# Designing a Helical Minibinder Against the Ribosomal Protein L18e

Let's begin with the surface. The stretch of target that the binder covers is mostly helical and rich in lysine, with a few nonpolar side chains set among the charges. The target is 50S ribosomal protein L18e from the DPANN group, a protein of the large ribosomal subunit. The binder is a minibinder of 70 residues. Everything here, structures and outcomes alike, is a computer model's opinion of the interface; nothing was measured at the bench.

Target sequence: MKLRNFTDNSKKELILALKKQHVKDKKQLWLDLAKRLNKASRNMPAVNLKKIEQNTKENDIVIVAGKILSDGELSKKITLCSFNASESALDKIKEANCKYIGFDELMKLKKLNNVKIMA

Starting binder sequence: HKEEEYKKIILELIERMAKFETPKEFYSIKSNILKVFDKEDDKELADELIEIFFDTYERVEDRLEKLENQ

This is the structural model for those sequences.
């Protein structure tokens, strides 16, 4: 059984992984995400589905360097990635037939078209 | 020996990056560092040097921003 880390340790591991991905493929996206996660240590962004729906188009990839909350509804087919999400938000994402992916999977995607970072 | 030469090259570039005089110099050296990282297959060594690289980058980032805003 793996030792559980505090949220700060999990964030530090993600920040390092994003920095390594930046070195690997040179994309500024990963460095921007690492900086946002590092900057938001106490004031991590929390973004409701309502705001996401209002600011996205079909097939967008939406990245939140923080937490996705469940207020609102999704009617567009989008891919969401975040550091954290409430359980009810995850349920709504699934019911809307949207994809929710982790940062590990995000970094493996070969095409990163229509990417939006929301805060 | 080959590992030691790779490590020496990256550490010298990181030191030069830290002593930059202009933002253009900084980014040029950063680009060279990233290219040298592309050539290393030893993940453990690369991880160690990547951490040193970013520790140095973060220490000079405020000075870089000041010079960019001049």
């Amino acid at each position: 059984m793996k030792l559980r880390n505090f949220t700060d340790n999990s964030k530090k591991e993600l920040i390092l992984a994003l920095k390594k991905q930046h070195v690997k493929d040179k994309k500024q996206l990963w460095l921007d995400l690492a900086k946002r996660l590092n900057k938001a240590s106490r004031n991590m962004p929390a973004v409701n589905l309502k705001k996401i729906e209002q600011n996205t188009k079909e097939n967008d990839i939406v990245i939140v360097a923080g937490k996705i909350l469940s207020d609102g509804e999704l009617s567009k087919k989008i891919t969401l990635c975040s550091f954290n999400a409430s359980e009810s938000a995850l349920d709504k994402i699934k019911e809307a037939n949207c994809k929710y992916i982790g940062f590990d999977e995000l970094m493996k995607l070969k095409k990163l078209n229509n990417v939006k970072i929301m805060a | 020996h080959k590992e030691e030469e790779y490590k020496k090259i990256i550490l010298e570039l990181i030191e030069r990056m830290a002593k930059f005089e202009t933002p253009k110099e900084f980014y040029s050296i950063k680009s060279n560092i990233l290219k040298v990282f592309d050539k290393e297959d030893d993940k453990e060594l690369a991880d160690e040097l990547i951490e040193i690289f970013f520790d140095t980058y973060e220490r000079v980032e405020d000075r870089l921003e000041k010079l960019e805003n001049q």

In the starting model, the binder's second and third helices made the contacts. Binder Leu34, Phe37, Ile50 and Phe54 all touched target Val23, and Phe54 also reached target Lys19, His22 and Leu31. Around them, binder Asp38, Asp47, Glu58 and Glu61 formed salt bridges with target Lys26, Lys20, Lys19 and Lys35. Binder Lys30 hydrogen-bonded to target His22. This was the first parent.

1. The first design carried p.Leu34Gln + p.Glu61Asp, both on binder helices. The thing to know about this pair is that it was predicted to weaken the interaction with the target, and by a large margin. In the parent, Leu34 lay against target Val23 and Lys26, while Glu61 paired with target Lys35. With the edits, the model could not settle on a way to dock the binder. Glutamine's polar side chain probably suited Val23 less well than leucine, though the two edits were not separated. The parent stayed.

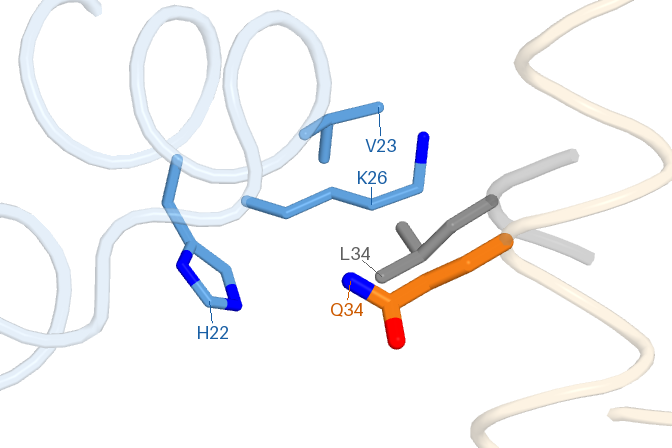
Close-up of p.Leu34Gln, with the old side chain in gray, the new one in orange, and target His22, Val23 and Lys26 in blue. In every panel, a dashed line is a polar contact in that particular model; the text counts only contacts that most of the models share.

2. Next came p.His1Ser + p.Ala46Lys + p.Leu67Glu: one edit in the leading loop, two in the third helix. Model output: binding predicted to be badly impaired. None of the three parent residues had a steady contact with the target, yet the docked arrangement was no longer reliable. The contacts don't explain this, and the trio doesn't say which edit mattered. The parent stayed.

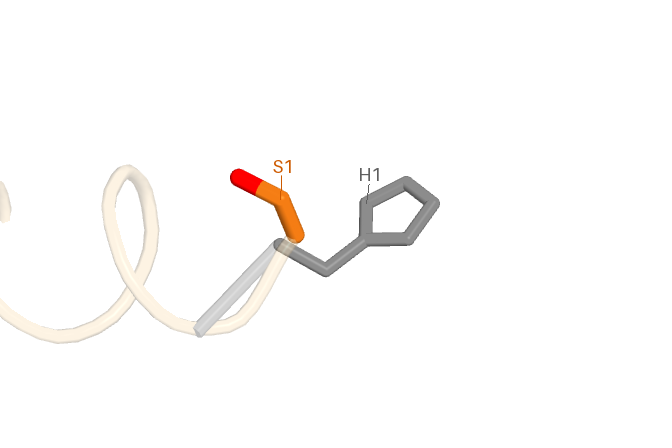
Close-up of p.His1Ser, laid onto the earlier design's pose, with no target residue close enough to be drawn.

3. The third design combined p.Glu21Pro + p.Ser31Gly + p.Ala46Lys + p.Lys66Arg, spread over a loop and the second and third helices. In summary, a predicted improvement, and a plain one. None of these positions had a steady target contact before or after, so the contacts offer no reason. Lys46 had also been in the previous design, so it is not enough by itself to spoil binding in the model. All four edits were carried into the new parent.

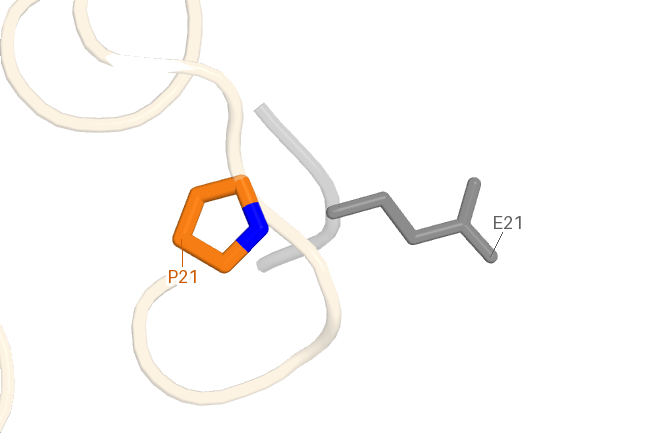
Close-up of p.Glu21Pro, with no target residue close enough to be drawn.

4. On that parent, the next design placed p.Leu34Arg + p.Asp47Trp + p.Phe54Ile. It was predicted to bind far less avidly than the parent. Leu34 had been touching target Val23 and Lys26; Asp47 had been lying against target Lys20 and pairing with its charge; Phe54 had been covering target Lys19, Val23 and Leu31. No dependable docking remained. One likely factor is charge, since arginine near Lys26 sets positive against positive, but three edits moved at once. The parent stayed.

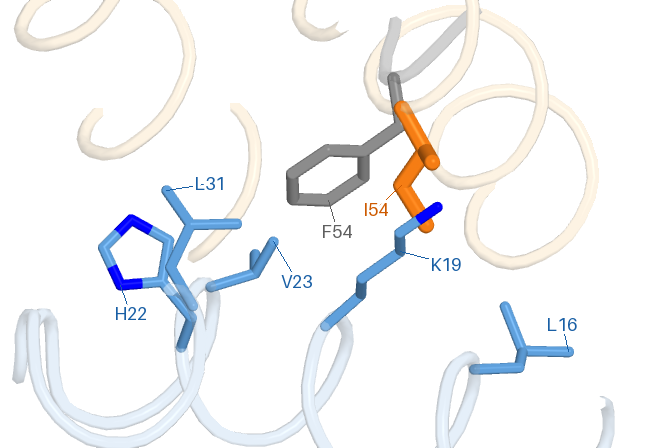
Close-up of p.Phe54Ile, laid onto the earlier design's pose, with target Leu16, Lys19, His22, Val23 and Leu31 in blue.

5. A gentler-looking pair followed, p.Leu34Val + p.Glu65Asp, each keeping the character of the residue it replaced. The edits were predicted to render the binder much less potent at binding the target. Leu34 had its usual contacts with target Val23 and Lys26, and Glu65 made only a marginal approach to target Lys35. The modelled placement became unreliable. Both new side chains are shorter, which may have cost some reach, but neither edit can be blamed alone. The parent stayed.

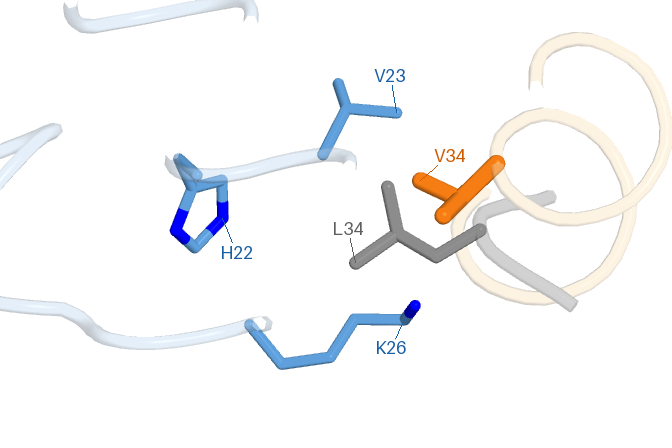
Close-up of p.Leu34Val, with the old side chain in gray, the new one in orange, and target His22, Val23 and Lys26 in blue.

6. Then p.Ile14Val + p.Glu58Asp, in the first and third helices. Logged, with predicted affinity for the target improved, again plainly. Position 14 had no steady target contact either way. Position 58 held its salt bridge with target Lys19 through the change, as expected when one acid replaces another. The contacts therefore don't show where the gain came from. Both edits were carried into the new parent.

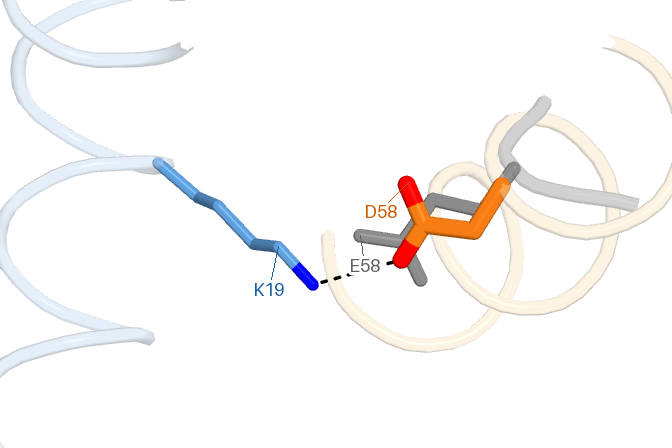
Close-up of p.Glu58Asp, with the old side chain in gray, the new one in orange, and target Lys19 in blue.

7. The seventh design carried p.Lys30Asn + p.Phe37Ile + p.Asp58Trp. The thing to know about this trio is that it was predicted to weaken the interaction greatly. In the parent, Lys30 hydrogen-bonded to target His22 and lay against it, Phe37 touched target Val23, and Asp58 paired with target Lys19. No trustworthy pose survived. Tryptophan has no charge to offer Lys19, which may be part of the loss. The parent stayed.

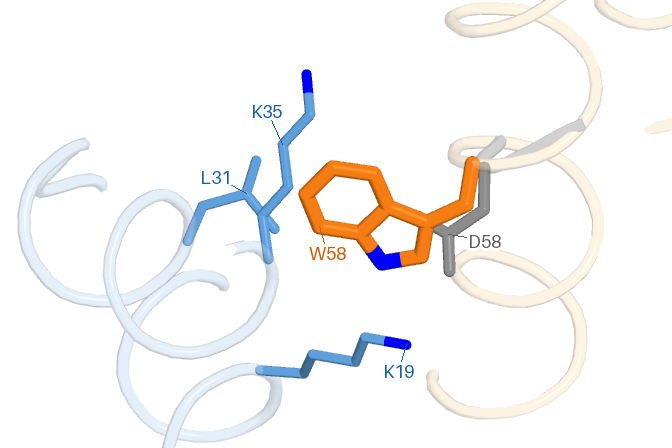
Close-up of p.Asp58Trp, laid onto the earlier design's pose, with target Lys19, Leu31 and Lys35 in blue.

8. Two neighbors on the second helix changed next, p.Leu34Arg + p.Asp38Ser. Model output: predicted binding severely impaired. The parent's Leu34 contacted target Val23 and Lys26, and its Asp38 formed a salt bridge with that same Lys26. The model lost confidence in the docking. Together the edits removed a negative charge and added a positive one near a lysine, a plausible reason for the drop. The parent stayed.

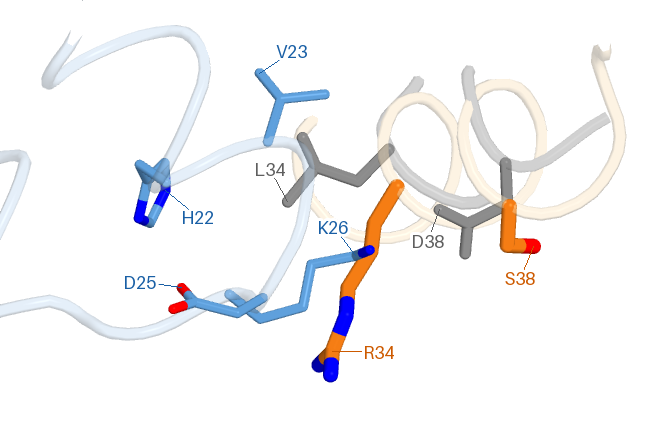
Close-up of p.Leu34Arg + p.Asp38Ser, laid onto the earlier design's pose, with target His22, Val23, Asp25 and Lys26 in blue.

9. The ninth design was p.Phe37Tyr + p.Phe54Tyr, keeping both rings and adding a hydroxyl to each. In summary, a large predicted setback. Phe37 had touched target Val23, and Phe54 had covered target Lys19, Val23 and Leu31. The docked pose could no longer be trusted. The added polar groups may have sat poorly among these largely nonpolar contacts, though the two positions were not tested apart. The parent stayed.

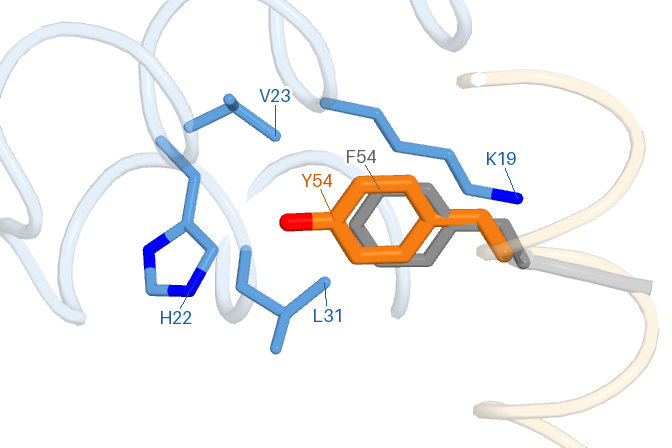
Close-up of p.Phe54Tyr, with the old side chain in gray, the new one in orange, and target Lys19, His22, Val23 and Leu31 in blue.

10. Then p.Leu34Pro + p.Phe54Leu + p.Glu65Arg. This design was predicted to bind far less avidly than the parent. Leu34 and Phe54 had their familiar contacts around target Val23, and Glu65 now formed a salt bridge with target Lys35. The model found no convincing placement. Proline fits poorly within a helix, so position 34 is a reasonable suspect, but the other edits changed contact residues too. The parent stayed.

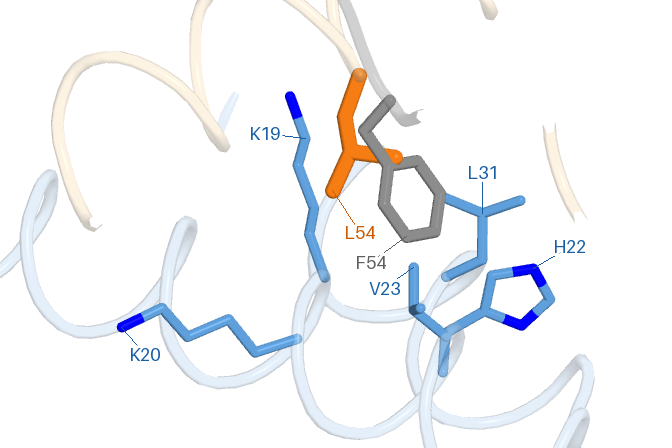
Close-up of p.Phe54Leu, with the old side chain in gray, the new one in orange, and target Lys19, Lys20, His22, Val23 and Leu31 in blue.

11. Next, p.Lys30Leu + p.Ile50Leu + p.Asp58Glu. The trio was predicted to render the binder much less potent. Lys30 had been bonded to target His22, Ile50 had touched target Val23, and Asp58 had paired with target Lys19. Docking became uncertain. Glutamate at 58 had served in earlier parents, so suspicion leans toward the other two; leucine at 30 cannot make lysine's hydrogen bond. The parent stayed.

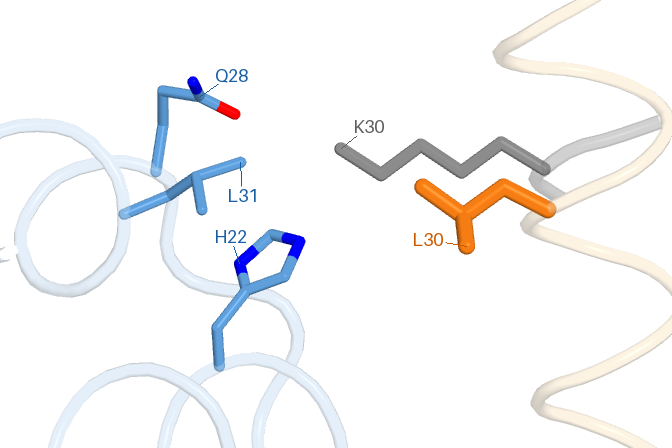
Close-up of p.Lys30Leu, laid onto the earlier design's pose, with target His22, Gln28 and Leu31 in blue.

12. The twelfth design brought in p.Leu34Lys + p.Ile50Thr + p.Phe54Trp. Logged, with predicted affinity for the target much worse. All three parent residues had touched target Val23, with Leu34 also reaching Lys26 and Phe54 reaching Lys19 and Leu31. Again the pose was not dependable. Lysine and threonine brought polarity to a nonpolar contact, a likely but unproven cause. The parent stayed.

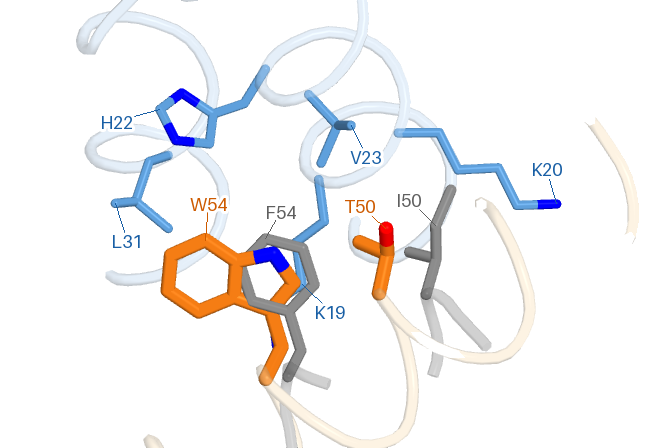
Close-up of p.Phe54Trp + p.Ile50Thr, with target Lys19, Lys20, His22, Val23 and Leu31 in blue.

13. Two acids were replaced in p.Asp38Gln + p.Asp47Tyr. The thing to know about this pair is that it was predicted to weaken the interaction by a wide margin, even though the contacts could still be read. Gln38's side chain hydrogen-bonded to the backbone of target Val23 and Lys24 and lay against Lys26, while Tyr47 still rested on target Lys20. An unfavorable approach of binder Lys43 to Lys20 also disappeared. What went missing were the salt bridges to Lys26 and Lys20, and the new contacts apparently did not make up for them. The parent stayed.

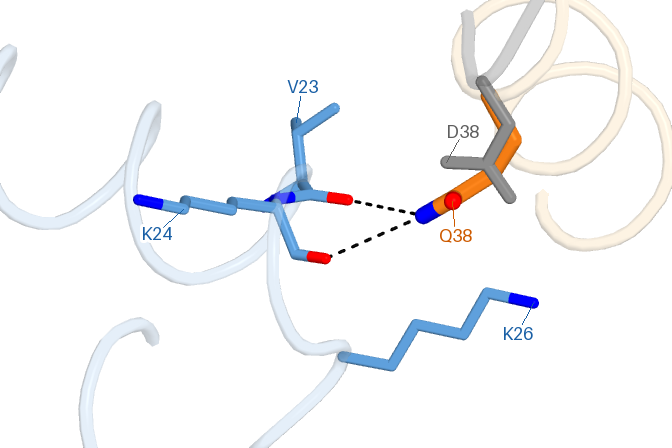
Close-up of p.Asp38Gln, with the old side chain in gray, the new one in orange, and target Val23, Lys24 and Lys26 in blue.

14. Now p.Glu40Met + p.Glu51Ile + p.Arg59Lys. Model output: predicted binding improved, by a plain margin. Positions 40 and 59 had no steady target contact before or after. Position 51 touched target Leu16 both times, but isoleucine offers that leucine a nonpolar partner where glutamate offered a charge. That may have helped, though the edits arrived together. All three were carried into the new parent.

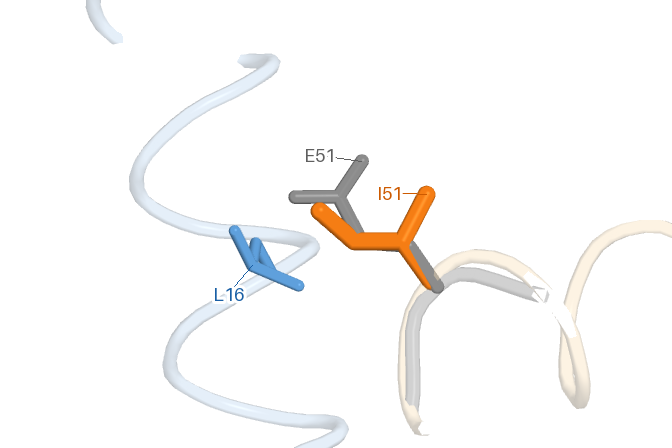
Close-up of p.Glu51Ile, with the old side chain in gray, the new one in orange, and target Leu16 in blue.

15. Four contact positions changed in p.Lys30Arg + p.Leu34Met + p.Phe54Met + p.Glu65Tyr. In summary, a large predicted setback. The parent had Lys30 on target His22, Leu34 on Val23 and Lys26, Phe54 on Lys19, Val23 and Leu31, and Glu65 paired with Lys35. The model gave no firm docking. Tyrosine at 65 gives up the negative charge facing Lys35, one probable cost among several. The parent stayed.

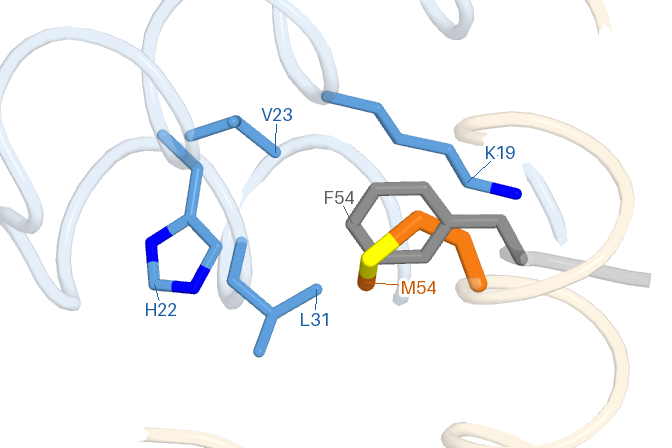
Close-up of p.Phe54Met, with the old side chain in gray, the new one in orange, and target Lys19, His22, Val23 and Leu31 in blue.

16. The sixteenth design was p.Asp38Lys + p.Asp47Glu + p.Phe54Leu. It was predicted to bind far less avidly than the parent. Asp38 had paired with target Lys26, Asp47 with target Lys20, and Phe54 had covered Lys19, Val23 and Leu31. No secure pose came back. Lysine at 38 would face Lys26 with like charge, a probable contributor, but the share of each edit is unknown. The parent stayed.

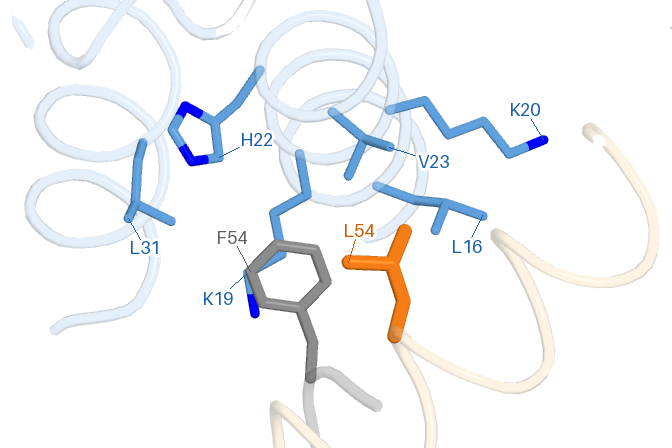
Close-up of p.Phe54Leu, with target Leu16, Lys19, Lys20, His22, Val23 and Leu31 in blue.

The best design overall was therefore the fourteenth, which also carried the edits kept from the third and sixth. It was predicted to bind far better than the start, with a confidently modelled interface.

Final binder sequence: HKEEEYKKIILELVERMAKFPTPKEFYSIKGNILKVFDKMDDKELKDELIIIFFDTYDKVEDRLERLENQ

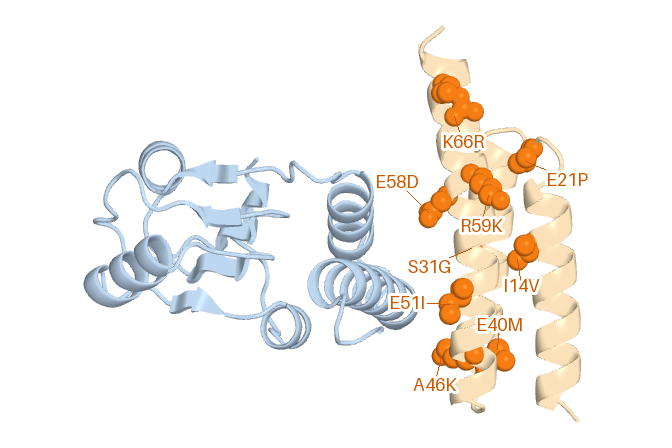
The whole final complex, with the target in pale blue, the binder in pale orange, and the side chains that differ from the start as orange spheres.

So what does this target want from a binder? The predictions favor a nonpolar center around target Val23, supplied by binder Leu34, Phe37, Ile50 and Phe54. Position 54 looked demanding: isoleucine, leucine, methionine, tyrosine and tryptophan all appeared only in designs that fared far worse. Position 34 was similar, with even valine and methionine among the losing combinations. Every one of those designs carried other edits, so the case for each residue is strong suspicion, not proof.

Around that center, the predictions favor acids facing lysines: binder Asp38 toward target Lys26, Asp47 toward Lys20, Asp58 toward Lys19, and Glu65 toward Lys35. At 58, either acid kept the salt bridge. At 47, glutamate appeared only in a losing trio, so keeping the charge may not be enough there. Lys30 is worth keeping for its contact with target His22, and a nonpolar residue at 51 suits target Leu16.

What to avoid, on these predictions, is positive charge facing the target's lysines, polar groups in the Val23 contact, and changes to several contact residues at once. Binder Lys43, still near target Lys20 in the final model, is a leftover like-charge approach that was never edited. Finally, some of the gains came with edits that touched nothing on the target, and the contacts alone cannot say why.